Student: The target is a SnoaL-like domain-containing protein, with this sequence: MIENSEEKKYSKYNIESLEQLIELWEKTYNEQGKLDWSHLLPYYADDIVFRDSIQEIHGIDEFKAMVERLTKRSQELRMKIVNAVKEGNLIFVEWEMTILFKKTRKSVVYGASRLILNDEGKIASQRDYYDLWGDIFDNIPGFNKLYRKFMRRVFG

The starting minibinder is: SREKLKELVELFEQMVDTLVNWWLKNYGGPDATDDDYEFLLDMKRSLGAPLAKIAAGALGLSPEESKELYDAMVDISDRKFDAVMAKR

In silico complex, binder last:
């Protein structure tokens, strides 16, 4: 097929569908059963801009380092995509991340991501939205209640 | 408003005590690693000064009230977290 030039126009590692994205994101363990999310990295642009509740990261090297810190810190990490929508290069994903840090109860973080794909179909921008305090610190007995009481006195 | 500042400081102290005790129970002890202590310091950095500044802004505190709240909350945070770090 002469339109084989489509392969010349697009990177091998491009996001073509929501089904593909879901499969890539939900695989947090490699074939050896080890926690490893690095198979995602080729689908991110070299100039990726990532932002969440804690930090803003520019470039694939710093993004890779962040992903590696998360997986090294975790005894268990599972991703479940609840909903996803795509409009052109804009993707929104609703997810649930089950995470176990050393000697804690498992926590479920409820979040969403806004992704923007570049012309090569790679993720060039990602913003993660999640409740750092409510979802992560709910497993610290008493703390979340005191925190909410404090914030109600300030904002209520 | 002075009573509100006192109440906020007391709540903050309870928050820090609860967090430090939880960390000691789950991470502290002879097996605690440098990463475990960095986790504790990350929690300290999220509290104290940032929370005092947010509260001062939201409540519209005077400069004097803002300094009072800030100094009290930072003192609590430093004393409680530093006491744990000193046993490292």
């Amino acid at each position: 097929m002469i339109e084989n030039s489509e392969e010349k126009k697009y990177s091998k590692y491009n996001i073509e569908s929501l089904e593909q994205l879901i499969e890539l994101w939900e695989k947090t363990y490699n074939e050896q059963g080890k926690l490893d999310w690095s198979h995602l990295l080729p689908y991110y642009a070299d100039d990726i801009v990532f932002r969440d509740s804690i930090q803003e990261i520019h470039g694939i090297d710093e993004f890779k380092a962040m992903v590696e810190r998360l997986t090294k810190r975790s005894q268990e990490l599972r991703m479940k995509i609840v909903n996803a929508v795509k409009e052109g290069n804009l993707i929104f994903v609703e997810w649930e991340m089950t995470i176990l840090f050393k000697k804690t109860r498992k926590s479920v973080v409820y979040g969403a991501s806004r992704l923007i794909l570049n012309d090569e179909g790679k993720i060039a921008s990602q913003r993660d939205y999640y409740d750092l305090w409510g979802d992560i610190f709910d497993n610290i007995p008493g703390f979340n209640k005191l925190y909410r009481k404090f914030m109600r006195r300030v904002f209520g | 408003s002075r009573e509100k500042l006192k109440e906020l400081v007391e709540l903050f102290e309870q928050m820090v005590d609860t967090l430090v005790n939880w960390w000691l129970k789950n991470y502290g002890g002879p097996d605690a690693t440098d990463d475990d202590y960095e986790f504790l310091l990350d929690m300290k950095r999220s509290l104290g000064a940032p929370l005092a500044k947010i509260a001062a802004g939201a409540l519209g505190l005077s400069p004097e009230e803002s300094k009072e709240l800030y100094d009290a909350m930072v003192d609590i945070s430093d004393r409680k977290f530093d006491a744990v770090m000193a046993k490292r």

Tutor: All structures and effects on binding discussed here come from computation, not experiment.

Student: The first trial mutates the binder with E7R+L8A+L19F+L47Q. What happens?

Tutor: Predicted binding is weaker, and the starting design remains the reference. Binder Glu7 forms a salt bridge with target Arg153, which an arginine would likely repel. But the other mutations alter three hydrophobic contacts, and with the mutant's placement uncertain, no single cause stands out.

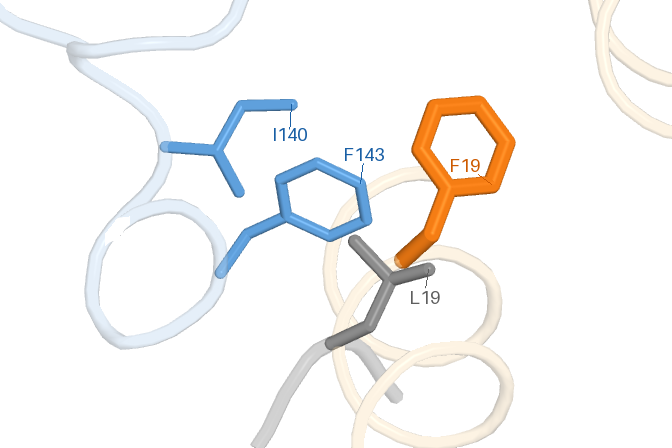
L19F near target Ile140 and Phe143, with the old side chain gray, the new one orange and target residues blue. Here and below, any dashes link polar atoms that lie close in one sampled model; the text goes by what most predictions agree on, which may be fewer bonds.

Student: What about E7D+M15E+A58T+L59M?

Tutor: The modelled interface deteriorates, leaving no reliable pose. Binder Met15, in the first helix, lies against target Phe143, Leu146, Tyr147 and Phe150. Burying a charge there is probably costly, though the other mutations may contribute.

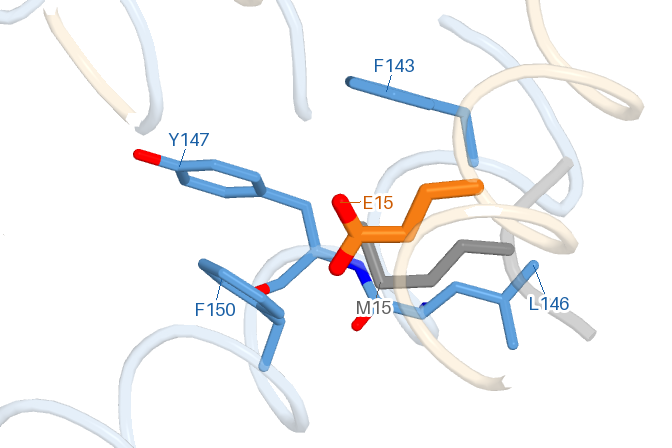
M15E with target Phe143, Leu146, Tyr147 and Phe150.

Student: And M43I+A55T, in the second helix?

Tutor: The pair is predicted to be neutral, so the reference stays. Isoleucine still touches target Phe137, and threonine target Val154, suggesting that both sites tolerate a branched side chain.

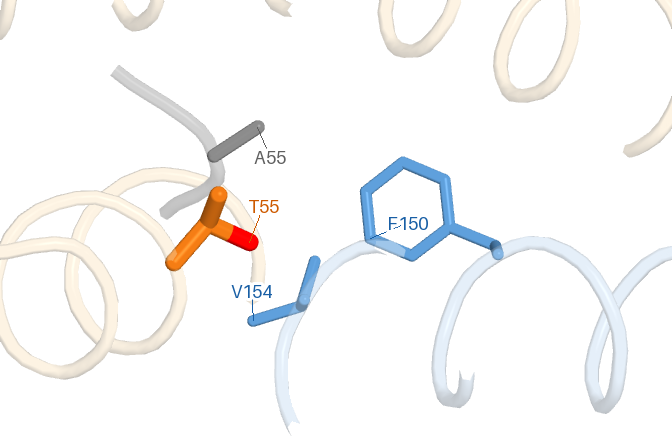
A55T beside target Phe150 and Val154.

Student: What does E7L do alone?

Tutor: It is predicted to weaken binding. Leucine could lie along target Arg153 but cannot form a salt bridge. The mutant's pose is uncertain, but I infer that the charge pairing matters.

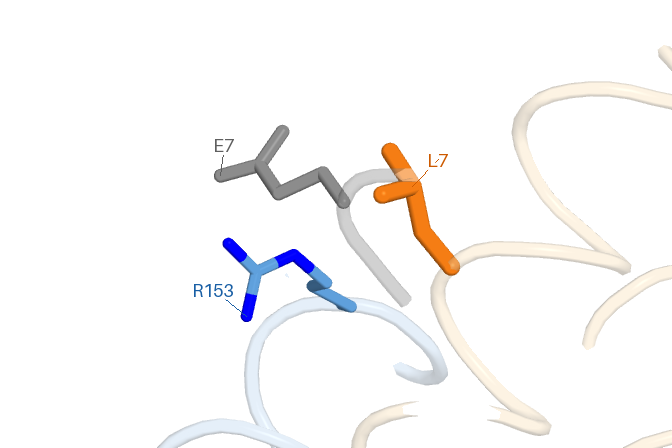
E7L next to target Arg153.

Student: How does L8E+L11V+S46D+L51K fare?

Tutor: Predicted binding is far weaker, with no dependable structure. All three binder leucines touch target Phe150, and binder Ser46 touches target Trp133. Putting three charges against this largely nonpolar surface plausibly costs more in lost hydration than it returns.

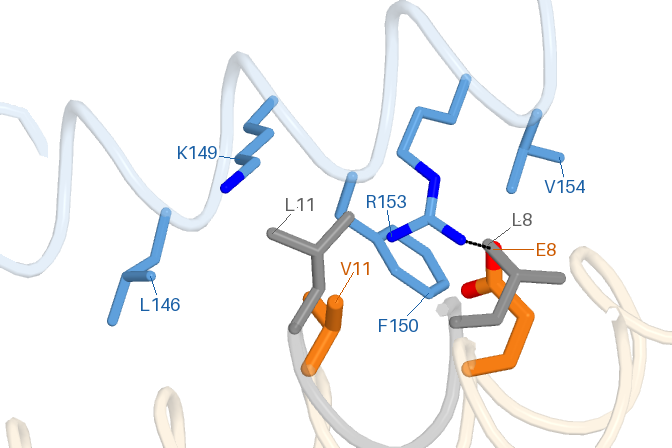
L8E and L11V with target Leu146, Lys149, Phe150, Arg153 and Val154.

Student: Suppose we stay hydrophobic, with W22F+L51W?

Tutor: That is predicted to bind more weakly, and its position is unresolved. Binder Trp22 rests on target Thr104 and Ile140, which phenylalanine may cover less well. Tryptophan at 51 may also crowd target Phe150. The trial cannot separate these possibilities.

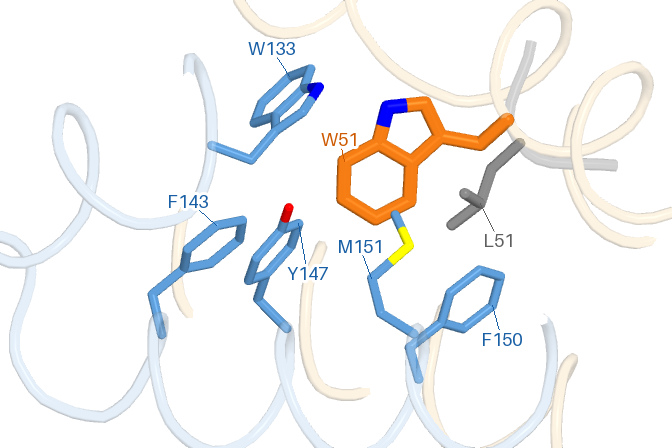
L51W among target Trp133, Phe143, Tyr147, Phe150 and Met151.

Student: And L47Y?

Tutor: Predicted binding is essentially unchanged, so we keep leucine. Tyrosine retains the contact with target Trp133 and reaches target Phe143, while binder Thr18 loses target Gly142. There seems to be room for a ring, but no net benefit.

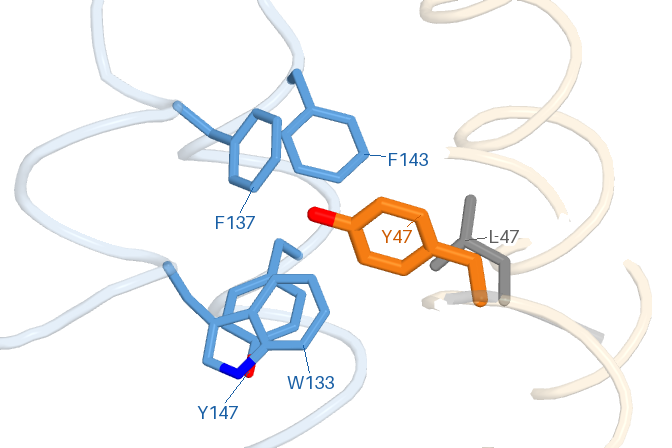
L47Y with target Trp133, Phe137, Phe143 and Tyr147.

Student: What about a ring in the first helix, L8F?

Tutor: The modelled interface deteriorates sharply. Binder Leu8 fits against target Phe150, Arg153 and Val154. A rigid, larger ring probably lacks room there, although no trustworthy pose is available to show a clash.

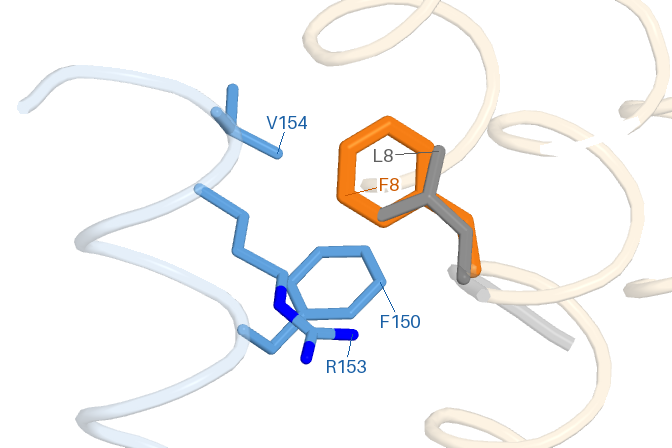
L8F facing target Phe150, Arg153 and Val154.

Student: What comes of N26K?

Tutor: It is predicted to be deleterious. Binder Asn26 touches Lys103 in a target loop, so repulsion between lysines is a possible explanation, but the complex is too uncertain to confirm it.

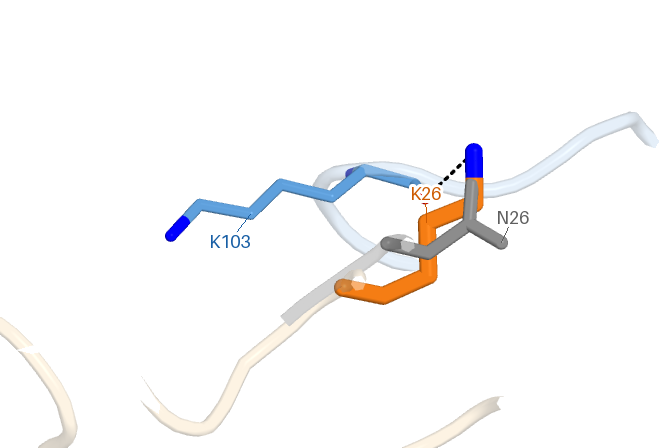
N26K beside target Lys103.

Student: How about L47M+L59K?

Tutor: Predicted binding is stronger, and this becomes the reference. Residue 47 shifts from target Trp133 to Phe143, while binder Lys59, in a loop, only grazes target Val154, which leucine packed against. Binder Phe12, Leu19 and Trp22 gain target Phe150, Phe137 and Phe101, respectively, though some other contacts disappear. Flexible methionine may let the helices settle better, but neither mutation is isolated.

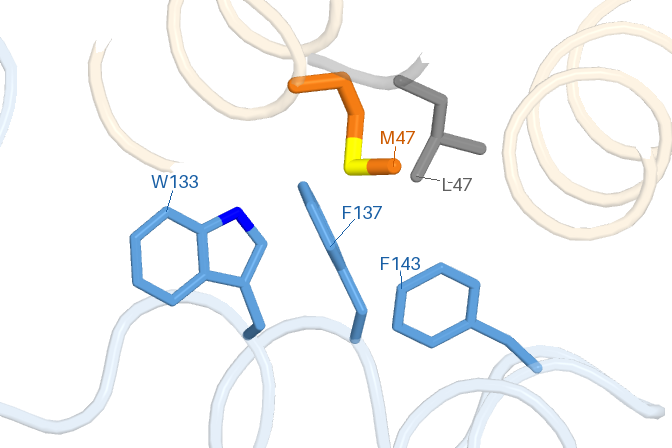
L47M with target Trp133, Phe137 and Phe143.

Student: From that reference, what does N26E+A58L do?

Tutor: It is predicted to weaken binding. Binder Glu26 hydrogen-bonds to the backbone of target Lys103, and binder Leu58 keeps alanine's contact with target Val154. However, binder Leu19 and Trp22 lose their newly gained aromatic partners, and binder Ser46 loses target Leu132. That lost packing may outweigh the hydrogen bond.

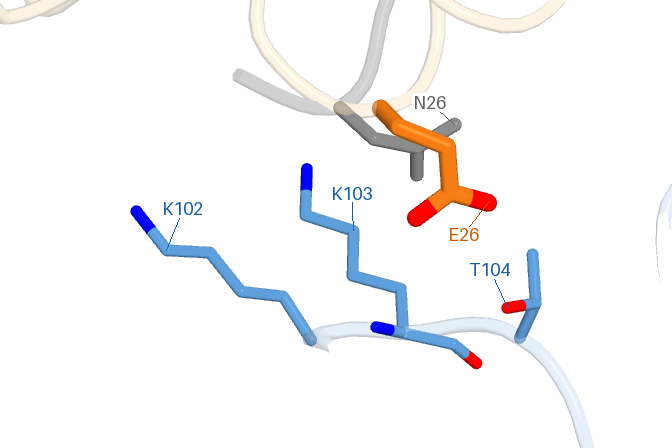
N26E near target Lys102, Lys103 and Thr104.

Student: And M15Y+N26D+D35S+A58E?

Tutor: Predicted binding is much weaker, and the binder cannot be placed with confidence. Tyrosine may be too bulky for the aromatic pocket around binder Met15. The trial also removes binder Asp35's salt bridge with target Lys72 and puts a charge beside target Val154, so the cause is unclear.

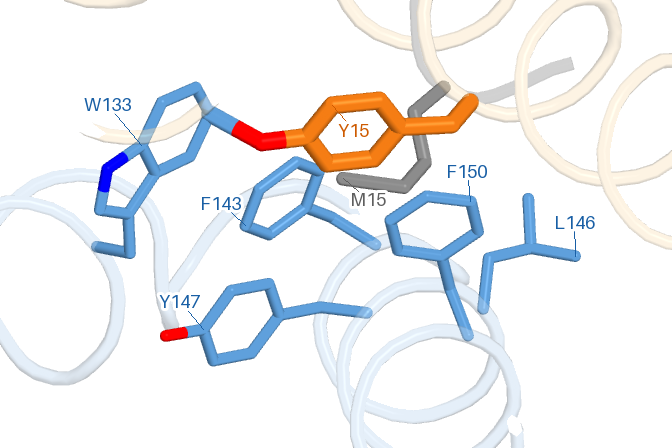
M15Y amid target Trp133, Phe143, Leu146, Tyr147 and Phe150.

Student: What happens with L8A by itself?

Tutor: It is predicted to bind more tightly and is carried forward. Alanine scarcely reaches target Phe150, Arg153 and Val154, but binder Phe12 and Met15 gain target Trp133, and binder Lys4 gains target Val154. Despite losses elsewhere, less bulk seems to let the first helix sit better, which fits the L8F result. It also suggests that the first trial's setback comes from its other mutations, though the background differs.

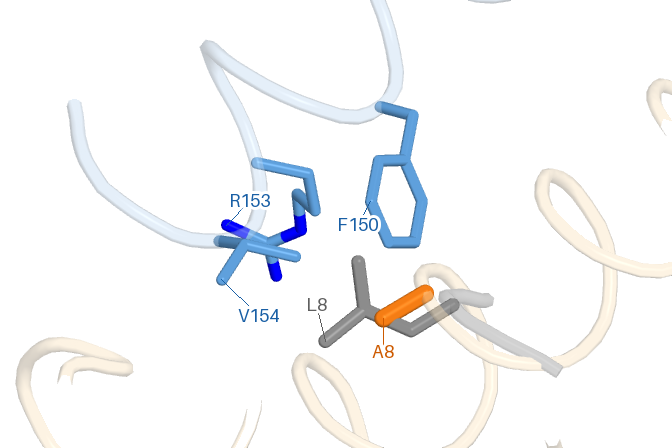
L8A opposite target Phe150, Arg153 and Val154.

Student: What about E3A+V9I+S46F+A52S?

Tutor: The modelled interface improves, giving a new reference. Binder Phe46 keeps serine's contacts with target Leu132 and Phe137 and the backbone hydrogen bond to target Trp133, and adds target Ile54 and Ile136. Binder Asp36 and Glu38 gain salt bridges with target Lys102 and Arg73, respectively. The other three mutated residues make no lasting target contact, so filling this hydrophobic patch is the likeliest explanation, though it is not tested alone.

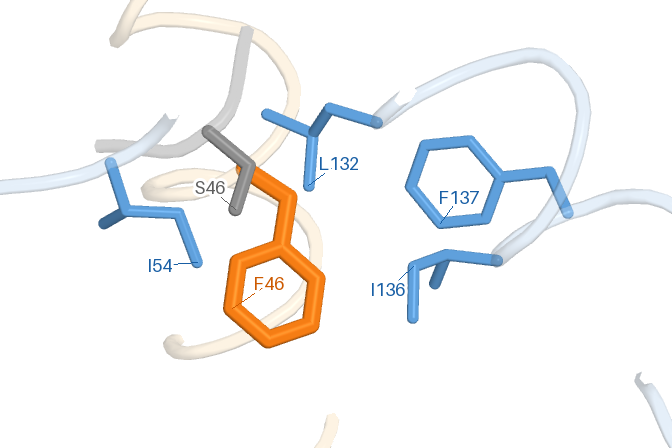
S46F with target Ile54, Leu132, Ile136 and Phe137.

Student: How does F12H+W22L+T33Y+D36W turn out?

Tutor: It is predicted to be strongly deleterious, with no convincing pose. Binder Phe12, against target Trp133 and Phe150, becomes more polar. Binder Trp22 loses its broad ring, and binder Asp36 the charge that pairs with target Lys102. Any of these could contribute.

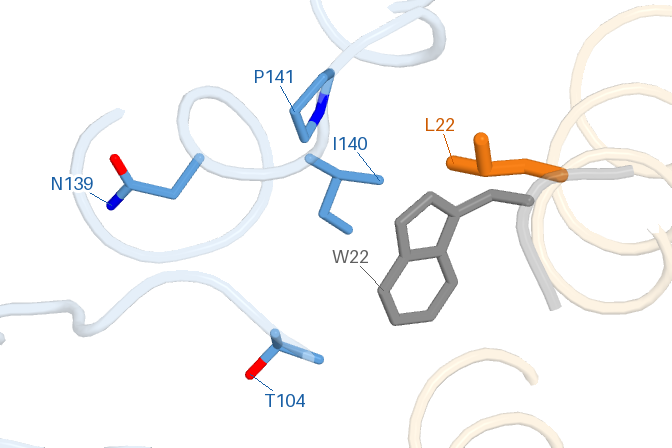
W22L near target Thr104, Asn139, Ile140 and Pro141.

Student: And Y27F+R45K+M47L+G57R?

Tutor: That is predicted to bind more weakly. Binder Phe27 lacks tyrosine's hydroxyl and loses the hydrogen bond to target Lys102's backbone. Binder Leu47 keeps target Trp133 but loses Phe137 and Phe143, which methionine reaches in the reference. These losses look more telling than the mutations at 45 and 57, where packing changes little.

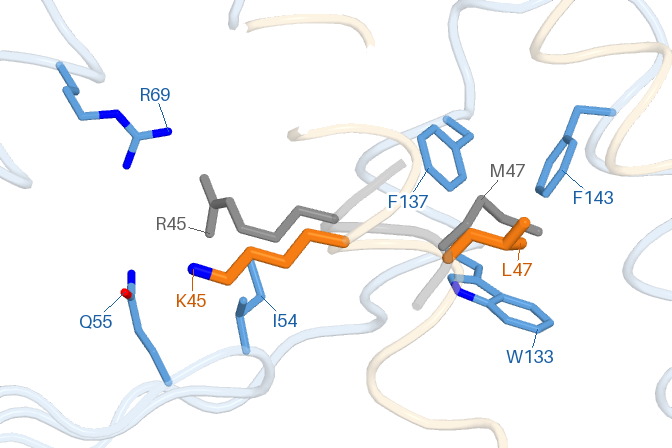
M47L and R45K with target Ile54, Gln55, Arg69, Trp133, Phe137 and Phe143.

Student: What does E7A+N26I+D42N+I54S do?

Tutor: Predicted binding is far weaker. Binder Ala7 and Asn42 lose the salt bridges to target Arg153 and Arg73, and binder Glu38's bridge to Arg73 goes too. Binder Ile54 packs against target Trp133, Phe150 and Phe155, whereas serine makes no stable contact. Binder Ile26 touches target Lys103, apparently too little to offset the combined losses.

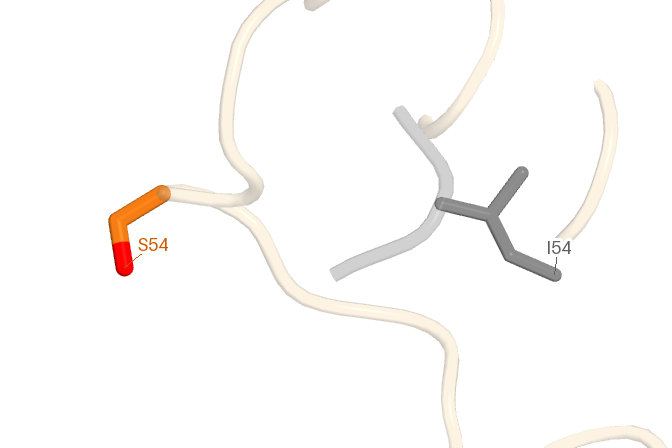
I54S, with the old binder laid onto the new pose and no target residue close enough to draw.

Student: Which design is best overall?

Tutor: The one carrying E3A+L8A+V9I+S46F+L47M+A52S+L59K. Its interface is modelled with confidence, and its predicted binding is far stronger than the starting design's.

Its sequence is: SRAKLKEAIELFEQMVDTLVNWWLKNYGGPDATDDDYEFLLDMKRFMGAPLSKIAAGAKGLSPEESKELYDAMVDISDRKFDAVMAKR

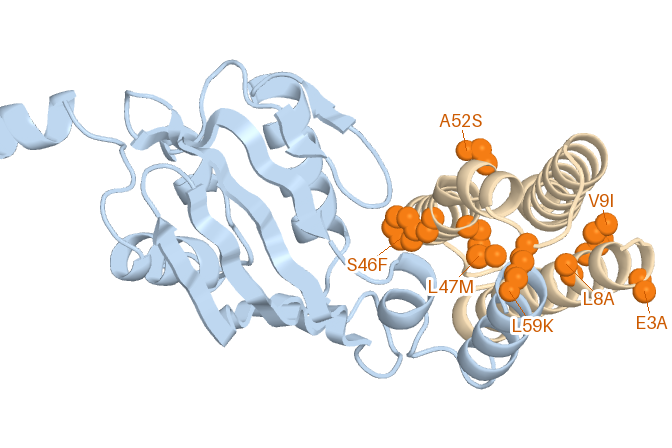
The final complex, with the target pale blue, the binder pale orange and side chains that differ from the start as orange spheres.

Student: So what does this target want from a binder?

Tutor: The predictions favor a hydrophobic core over target Trp133, Phe137, Phe143 and Phe150. On the binder, that means aromatic Phe12 and Phe46, flexible Met15 and Met47, and aliphatic Leu11, Leu19, Leu51 and Ile54, with small alanine at position 8.

Around that core, they favor acidic binder residues facing the target's positive charges: Glu7 for Arg153, Asp36 for Lys102, and Glu38 and Asp42 for Arg73. Binder Trp22 and Tyr27 hold the target's loops through packing and a hydrogen bond.

They disfavor bulk at binder position 8, lysine at 26, charges in the core and removal of the salt bridges. The evidence is firmest at positions 7, 8 and 26, where single mutations shift predicted binding; the rest is largely inferred from contacts and combined mutations.